The starting design was a nanobody (VHH) of 121 residues, modelled against the magnesium chelatase subunit ChlI from Bacillaceae.

Target sequence: MSAKVTCIGLKGLDGYRVQVEAEVTEGVESMVVVGLPDASVKESKERVSAAVRNLGFSLVDQKVVNLSPGEQKKNGPLFDPAIALGVLKSGGFLKGEIPENTAYIGAVSLDGSVIPVEGMTAAVLAAGRLGIERLFLPFDPDVPDISVRGLELVYISHI

Starting nanobody: ELQLVESGGGLVQAGGSLTVSCAASGFTISDYVMGWSRQAPGKERELVAGINLKDRTFYADTVKGRFTISRDNAKNTLYLQMNSLKPEDTAMYYCARFEIDGGVLGVQIYWGQGTQVTVSG

Predicted complex (target, then binder):
């Protein structure tokens, strides 16, 4: 069973919706990210795998992560918490539903900390334009205090 | 009301076997990720075995092949079968309930009181 999590990608200052779709199946331990990831996004598998192991959990199965739309090239390490949540949900570690109209952005360090990345302001503004109601993101002291109508910001520090 | 009560610990000779149990009350163990952690004197607590919501099991490298986690949903009880025990397995063994909160991306853990396992050479 696959799990779907919303994230935001950036093309310059323009943000776009990305659906992170994760499926965990029995097999040799691996993670593959598809949907035109750049090198930084491909490295997400290493960061997410390490962070999940730091929680004490082992995702020893085959994991396929698709970043849709498939024709859109994905740049930058914005997708880590969404990937982590998707693989944990599909892997049988998350009870309950992932909320609709909720998005997750940030980078995940090896210890599971969620840290800001370049373009946080653009991502927040894009979340508003995309109709996202709740955005989970790391606190970034370099980003001005932003109020976006209809958008709740929920700051996270660790997975 | 929520309780995890471990039992079955004791003294065992190296190479021997032991099963520890965790009786749960106040919740249904099949609805949660469950696991066993251990803590030796002077060391940090280590998760050694887990069983997830799909009944997939996972183990620390230090115990893989020797330890087996299982649960009996009718008795609401979690087990850890420990074989080929070594002195290094001496520790307090804790039952744990894990809940991953997608809203804050955090893991919340409820611990039992523990049962002592001592392995003598």
């Amino acid at each position: 069973m696959s799990a779907k999590v919303t994230c935001i990608g950036l093309k310059g200052l323009d943000g776009y919706r990305v659906q992170v779709e994760a499926e965990v199946t029995e097999g040799v331990e691996s993670m593959v990210v598809v949907g035109l990831p750049d090198a930084s996004v491909k490295e997400s598998k290493e960061r997410v795998s390490a962070a999940v192991r730091n929680l004490g959990f082992s995702l020893v199965d085959q994991k396929v992560v698709n970043l849709s739309p498939g024709e859109q090239k994905k740049n930058g390490p914005l997708f880590d918490p969404a990937i982590a949540l998707g693989v944990l949900k599909s892997g049988g570690f998350l009870k309950g539903e992932i909320p609709e109209n909720t998005a997750y952005i940030g980078a995940v360090s090896l210890d599971g900390s969620v840290i800001p990345v370049e373009g946080m302001t653009a991502a927040v503004l894009a979340a508003g334009r995309l109709g996202i109601e709740r955005l989970f993101l790391p606190f970034d002291p370099d980003v001005p205090d932003i109020s976006v109508r209809g958008l709740e910001l929920v700051y996270i520090s660790h997975i | 009301e929520l309780q995890l009560v471990e039992s079955g610990g004791g003294l065992v000779q190296a190479g021997g076997s032991l099963t520890v149990s965790c009786a749960a009350s106040g919740f249904t163990i099949s609805d949660y990720v469950m696991g066993w952690s251990r803590q030796a004197p002077g060391k940090e607590r280590e998760l050694v075995a887990g069983i997830n919501l799909k009944d997939r099991t996972f183990y620390a490298d230090t115990v893989k092949g020797r330890f087996t986690i299982s649960r009996d949903n009718a008795k609401n009880t979690l087990y850890l079968q420990m074989n080929s025990l070594k002195p290094e397995d001496t520790a307090m063994y804790y039952c744990a309930r894990f809940e991953i909160d997608g809203g804050v991306l955090g893991v919340q853990i409820y611990w039992g009181q523990g049962t002592q396992v001592t392995v003598s050479g």

Residues are numbered sequentially along each chain, without an antibody scheme. All structures and binding outcomes described here were computed by a predictive model rather than measured.

In CDR2, N52, L53 and K54 hydrogen-bonded to the target backbone from S90 to G92, while R56 formed salt bridges with target E26 and D61. Binder V33, F58, F98 and I100 covered a hydrophobic patch around target F57 and F93, and L105 in CDR3 reached target L85, I156 and I159. Each mutant was made from, and compared with, the best design so far, termed the template.

## Mutant 1

G103N and I109V, both in CDR3, left predicted binding about the same, and the template was retained. The glycine had grazed target F136, and the asparagine added only marginal contact with P99 and R134. Binder position 109 made no lasting contact with either side chain.

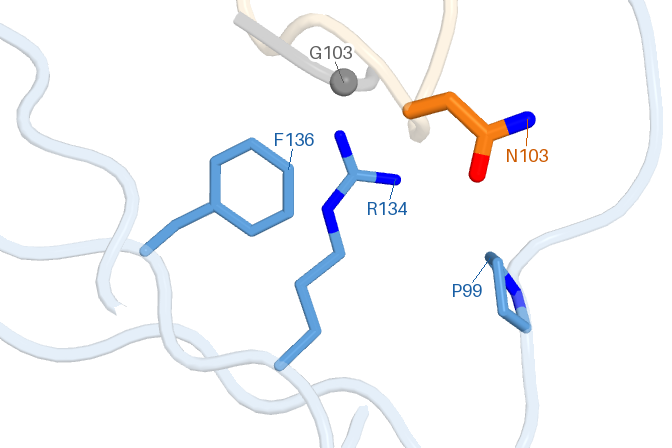
G103N beside target P99, R134 and F136, with the old side chain gray, the new one orange and target residues blue. Throughout, dashed lines are the polar contacts of just the one model drawn; only those that persist from model to model count as bonds in the text.

## Mutant 2

G102A with G103N was favored by the calculation and became the template. Binder position 102 exchanged a backbone hydrogen bond to target Y104 for packing against L85 and I98, and the asparagine now hydrogen-bonded to target R134. Since G103N had brought no gain in mutant 1, the alanine probably mattered, perhaps by seating the loop.

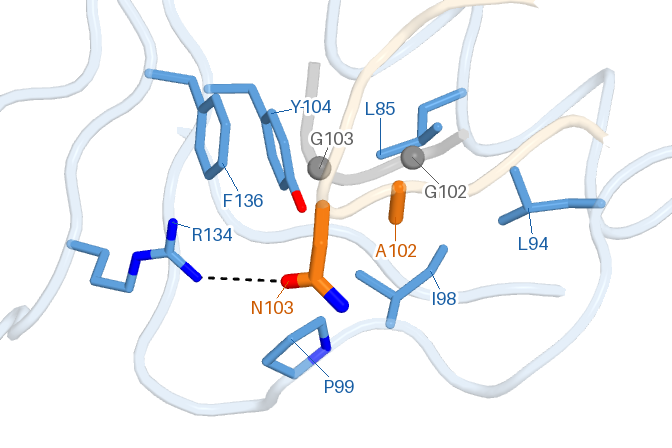
G102A and G103N near target L85, I98, Y104 and R134.

## Mutant 3

With L53F, T57Y and I100F, predicted binding was far weaker. Binder F53 added contact with target K95, while Y57 found no stable partner. At binder position 100, phenylalanine reached target L85 and L88 but lost F57, F93 and the template's backbone hydrogen bond with K95, suggesting that the ring fitted poorly.

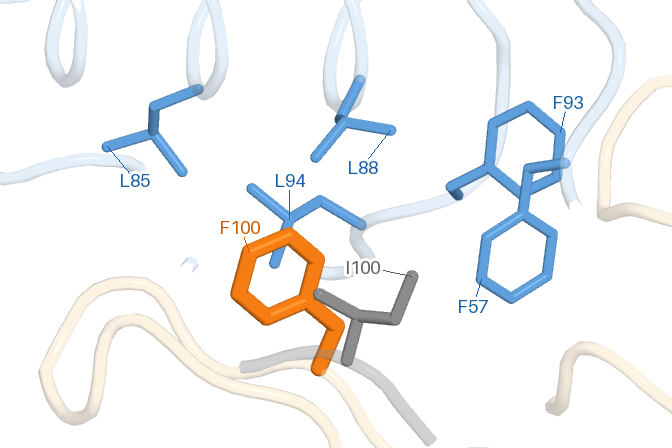
I100F among target F57, L85, L88, F93 and L94.

## Mutant 4

G106P made the design more likely to bind, by the model, and was carried forward. Where glycine had made no stable contact, proline rested against target H158. Proline also restricts the backbone, so it may have held CDR3 in a suitable shape.

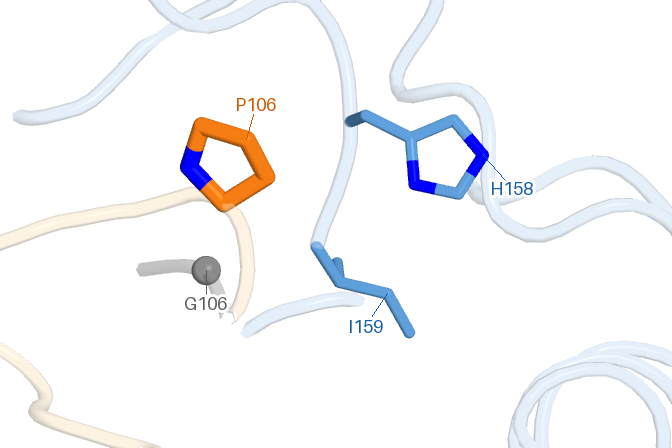
G106P beside target H158 and I159.

## Mutant 5

The calculation was indifferent to F58Y, F98L and I100L, which were not kept. Binder Y58 gained a hydrogen bond to the backbone of target G56, and L100 traded target F93 for L88. All three new side chains still touched target F57, so hydrophobic coverage was apparently preserved.

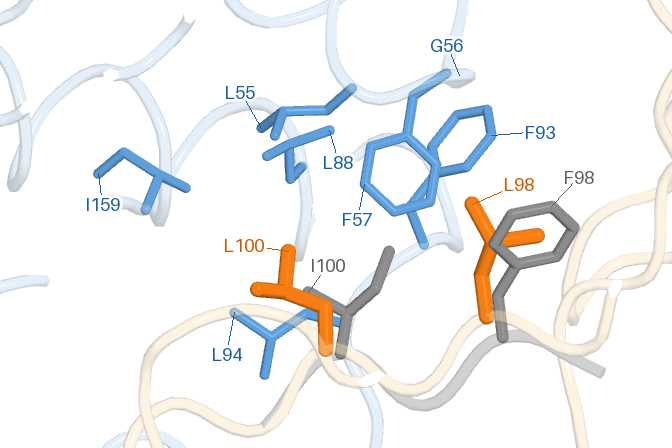
I100L and F98L near target G56, F57, L88 and L94.

## Mutant 6

V33Y, A102W and L105I were disfavored by the calculation. Binder Y33, in CDR1, gained a hydrogen bond to the backbone of target G56, and the other two residues also touched more of the target. These gains did not explain the result, although the bulky tryptophan lost alanine's backbone hydrogen bond to target Y104.

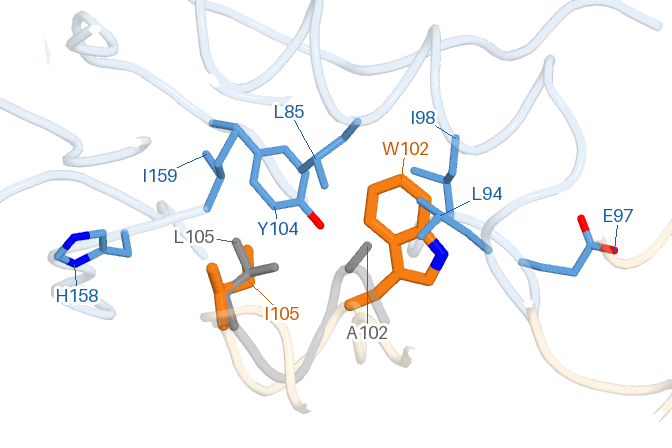
A102W and L105I near target L85, I98, Y104 and I159.

## Mutant 7

F58M and A102H made predicted binding much weaker. Binder F58 had spanned target F57, L59 and F93, whereas methionine reached only F93. The histidine lost target L94 and the backbone hydrogen bond to Y104. Either reduced aromatic coverage or crowding in CDR3 could have been responsible.

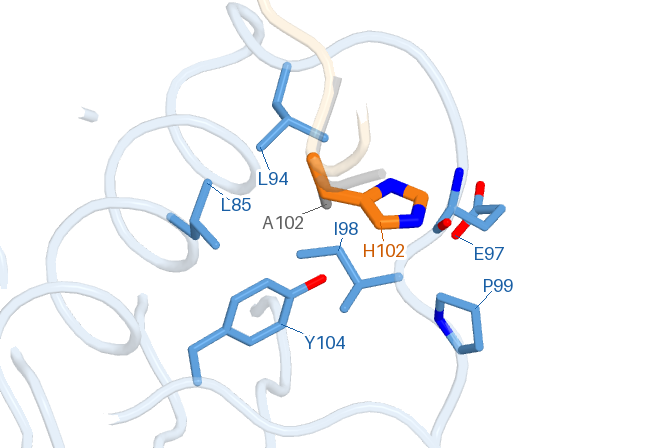
A102H near target L94, I98, P99 and Y104.

## Mutant 8

The model judged the R56K and L105N mutant less likely to bind. Lysine kept the salt bridge to target D61 but lost that to E26, which arginine's broader charged group had also reached. Binder N105 still touched target I156, but its polar amide probably suited that hydrophobic surface poorly.

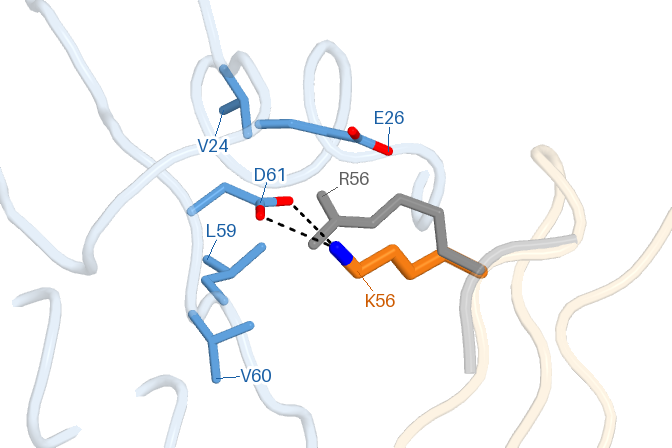
R56K near target E26, L59 and D61.

## Mutant 9

L53W alone weakened predicted binding. The tryptophan lay against target F93, L94 and K95, but leucine's backbone hydrogen bond with target G92 disappeared and the nanobody shifted. The large ring seemingly could not fit without disturbing CDR2.

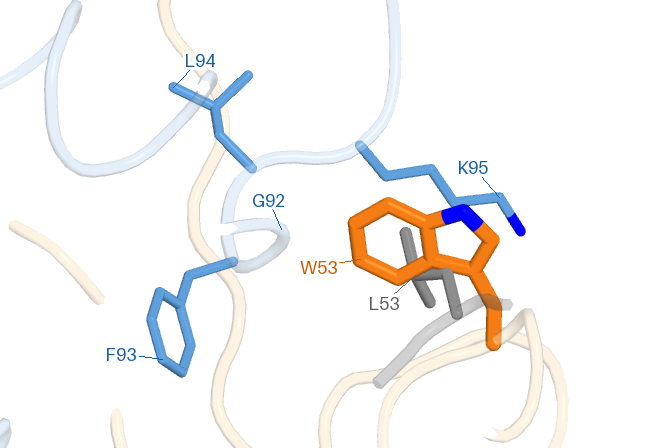
L53W near target G92, F93, L94 and K95, with the old binder laid onto the new pose.

## Mutant 10

E99G with P106G was strongly disfavored by the calculation. Binder E99 had only brushed target K95, and glycine made no lasting contact. Removing the proline reduced packing on target H158 to a glancing touch. Two extra glycines may also have made CDR3 too flexible.

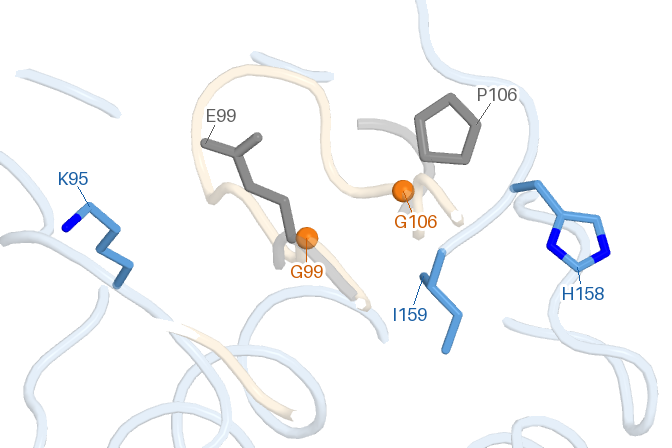
P106G and E99G near target K95, H158 and I159.

## Mutant 11

F58Y, I100L and P106G left the design far less likely to bind, by the model. Binder G106 lost target H158, and Y58 retained only target F93. The first two changes had been tolerated in mutant 5, alongside F98L, which pointed to the missing proline as the likely cause.

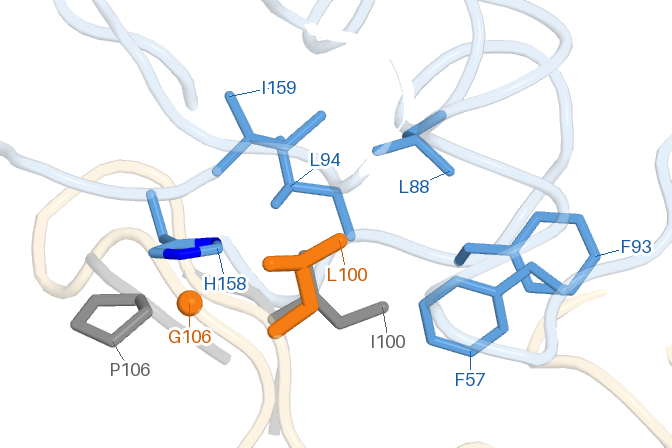
I100L and P106G near target F57, L88, L94 and H158.

## Mutant 12

With I100L, V104R and V107L, predicted binding was stronger, and this mutant became the template. Binder L100 left target F57 and F93 for L88, while position 107 moved from target L55 to F57. They kept their backbone hydrogen bonds with target K95 and I159, respectively. Binder position 104 had no stable contact before or after. The leucines may have complemented each other, but no change was tested alone.

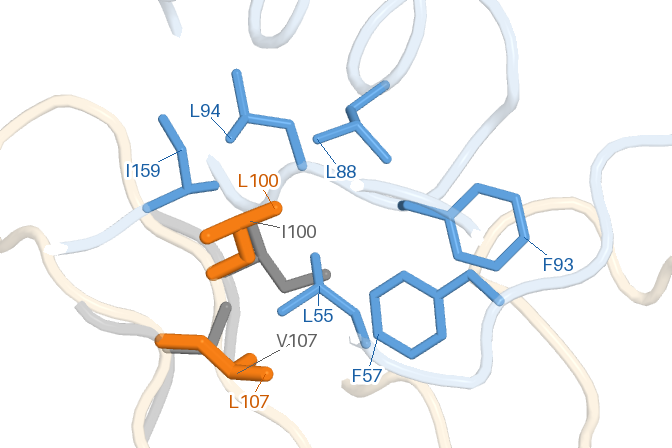
I100L and V107L near target L55, F57, L88 and I159.

## Mutant 13

The calculation strongly disfavored Y32D, L53F and N103D. Binder D32 replaced packing on target K95 with a salt bridge, and D103 formed another with target R134 but lost P99. Binder F53 also reached target K95, which now lay near the like charge of binder R97. The salt bridges perhaps failed to repay the lost packing and the cost of desolvating charges.

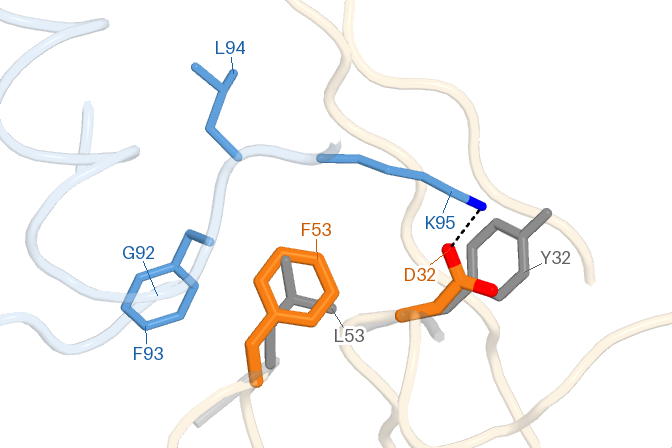
L53F and Y32D beside target G92, F93, L94 and K95.

## Mutant 14

V33M, L53M and L105W gave far weaker predicted binding. Binder M33 stayed on target F93, and W105 extended to target P81, F136 and I159. However, binder M53 and K54 lost their hydrogen bonds to the backbone of target G92 and S90. A loosened CDR2 may have outweighed the added packing.

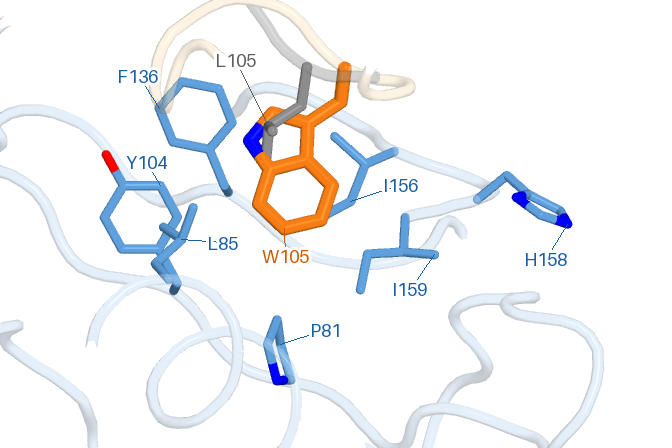
L105W among target P81, L85, Y104, F136, I156 and I159.

## Mutant 15

N103D and P106T made binding less likely, by the model. Aspartate again formed a salt bridge with target R134 while losing P99, and threonine did not reproduce proline's contact with target H158. Either loss could have contributed.

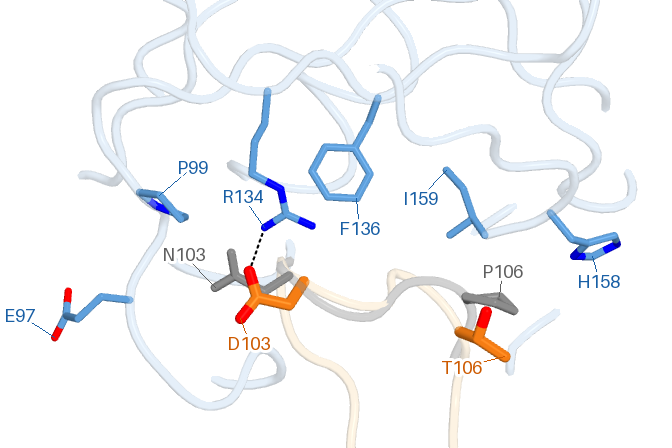
N103D and P106T near target P99, R134 and H158.

## Mutant 16

The combination of L100I, A102G and N103L was disfavored by the calculation. Isoleucine regained target F57 and F93, but binder L107 lost its hold on F57. Glycine gave up target I98, and leucine at 103, though touching target P99 and F136, lacked the amide that had bonded to R134. This probably undid the benefit seen in mutant 2.

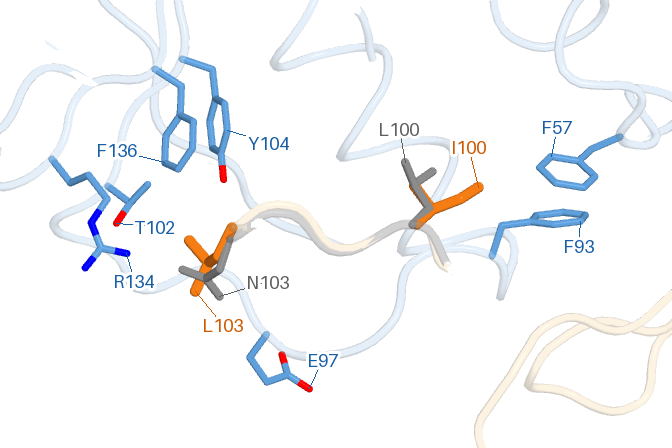
L100I and N103L near target F57, F93, R134 and F136.

## Mutant 17

After F98I, R104S and P106G, predicted binding was much weaker. Binder I98 still touched target F57, and position 104 remained without a partner. The glycine lost target H158, and the result matched the large setbacks of the other mutants carrying P106G.

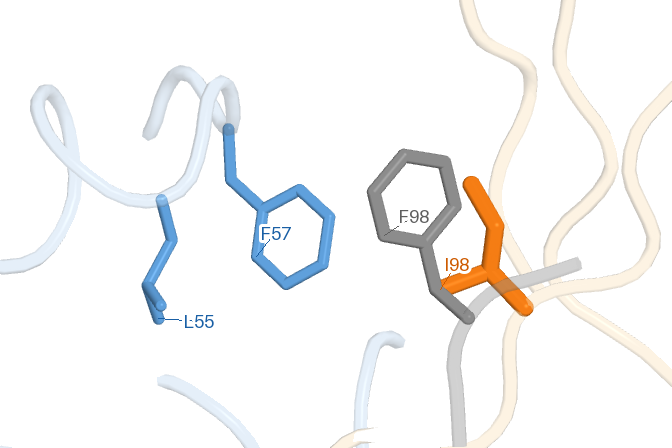
F98I beside target L55 and F57.

## What the predictions favored

The best design was mutant 12, carrying I100L, G102A, G103N, V104R, G106P and V107L, all in CDR3. Its predicted binding was far stronger than that of the starting design, and its interface was modelled with confidence.

Final nanobody: ELQLVESGGGLVQAGGSLTVSCAASGFTISDYVMGWSRQAPGKERELVAGINLKDRTFYADTVKGRFTISRDNAKNTLYLQMNSLKPEDTAMYYCARFELDANRLPLQIYWGQGTQVTVSG

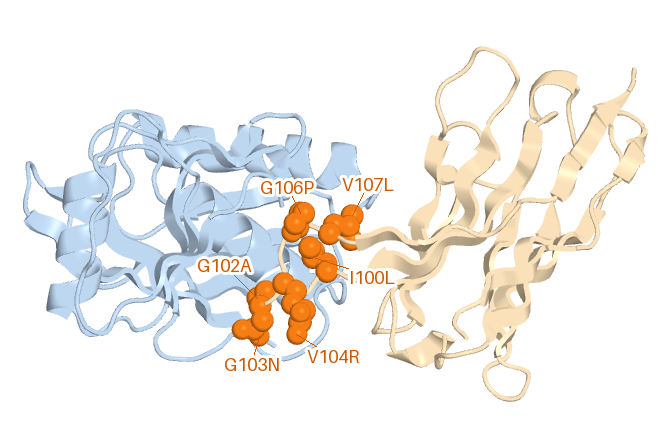
The final complex, with the target pale blue, the binder pale orange and side chains that differ from the start as orange spheres.

The predictions favored hydrophobic packing framed by backbone hydrogen bonds. In CDR2, this meant binder N52, L53 and K54 following the target backbone from S90 to G92, arginine at 56 facing target D61, and an aromatic ring at 58 over target F57 and F93. In CDR3, it meant leucines at 100, 105 and 107 on the hydrophobic surface, a small alanine at 102 against target I98, and a neutral asparagine at 103 meeting target P99 and R134. Proline at binder position 106, against target H158, and leucine at 53 had the clearest support, since each was tested by a single change.

The predictions argued against replacing that proline or placing tryptophan at binder position 53. Less directly, because these changes came in groups, they disfavored phenylalanine or methionine at 53, rings at 100 or 102, and aspartate or leucine at 103. Extra contacts and salt bridges did not ensure better predicted binding, particularly where existing packing or backbone hydrogen bonds were lost.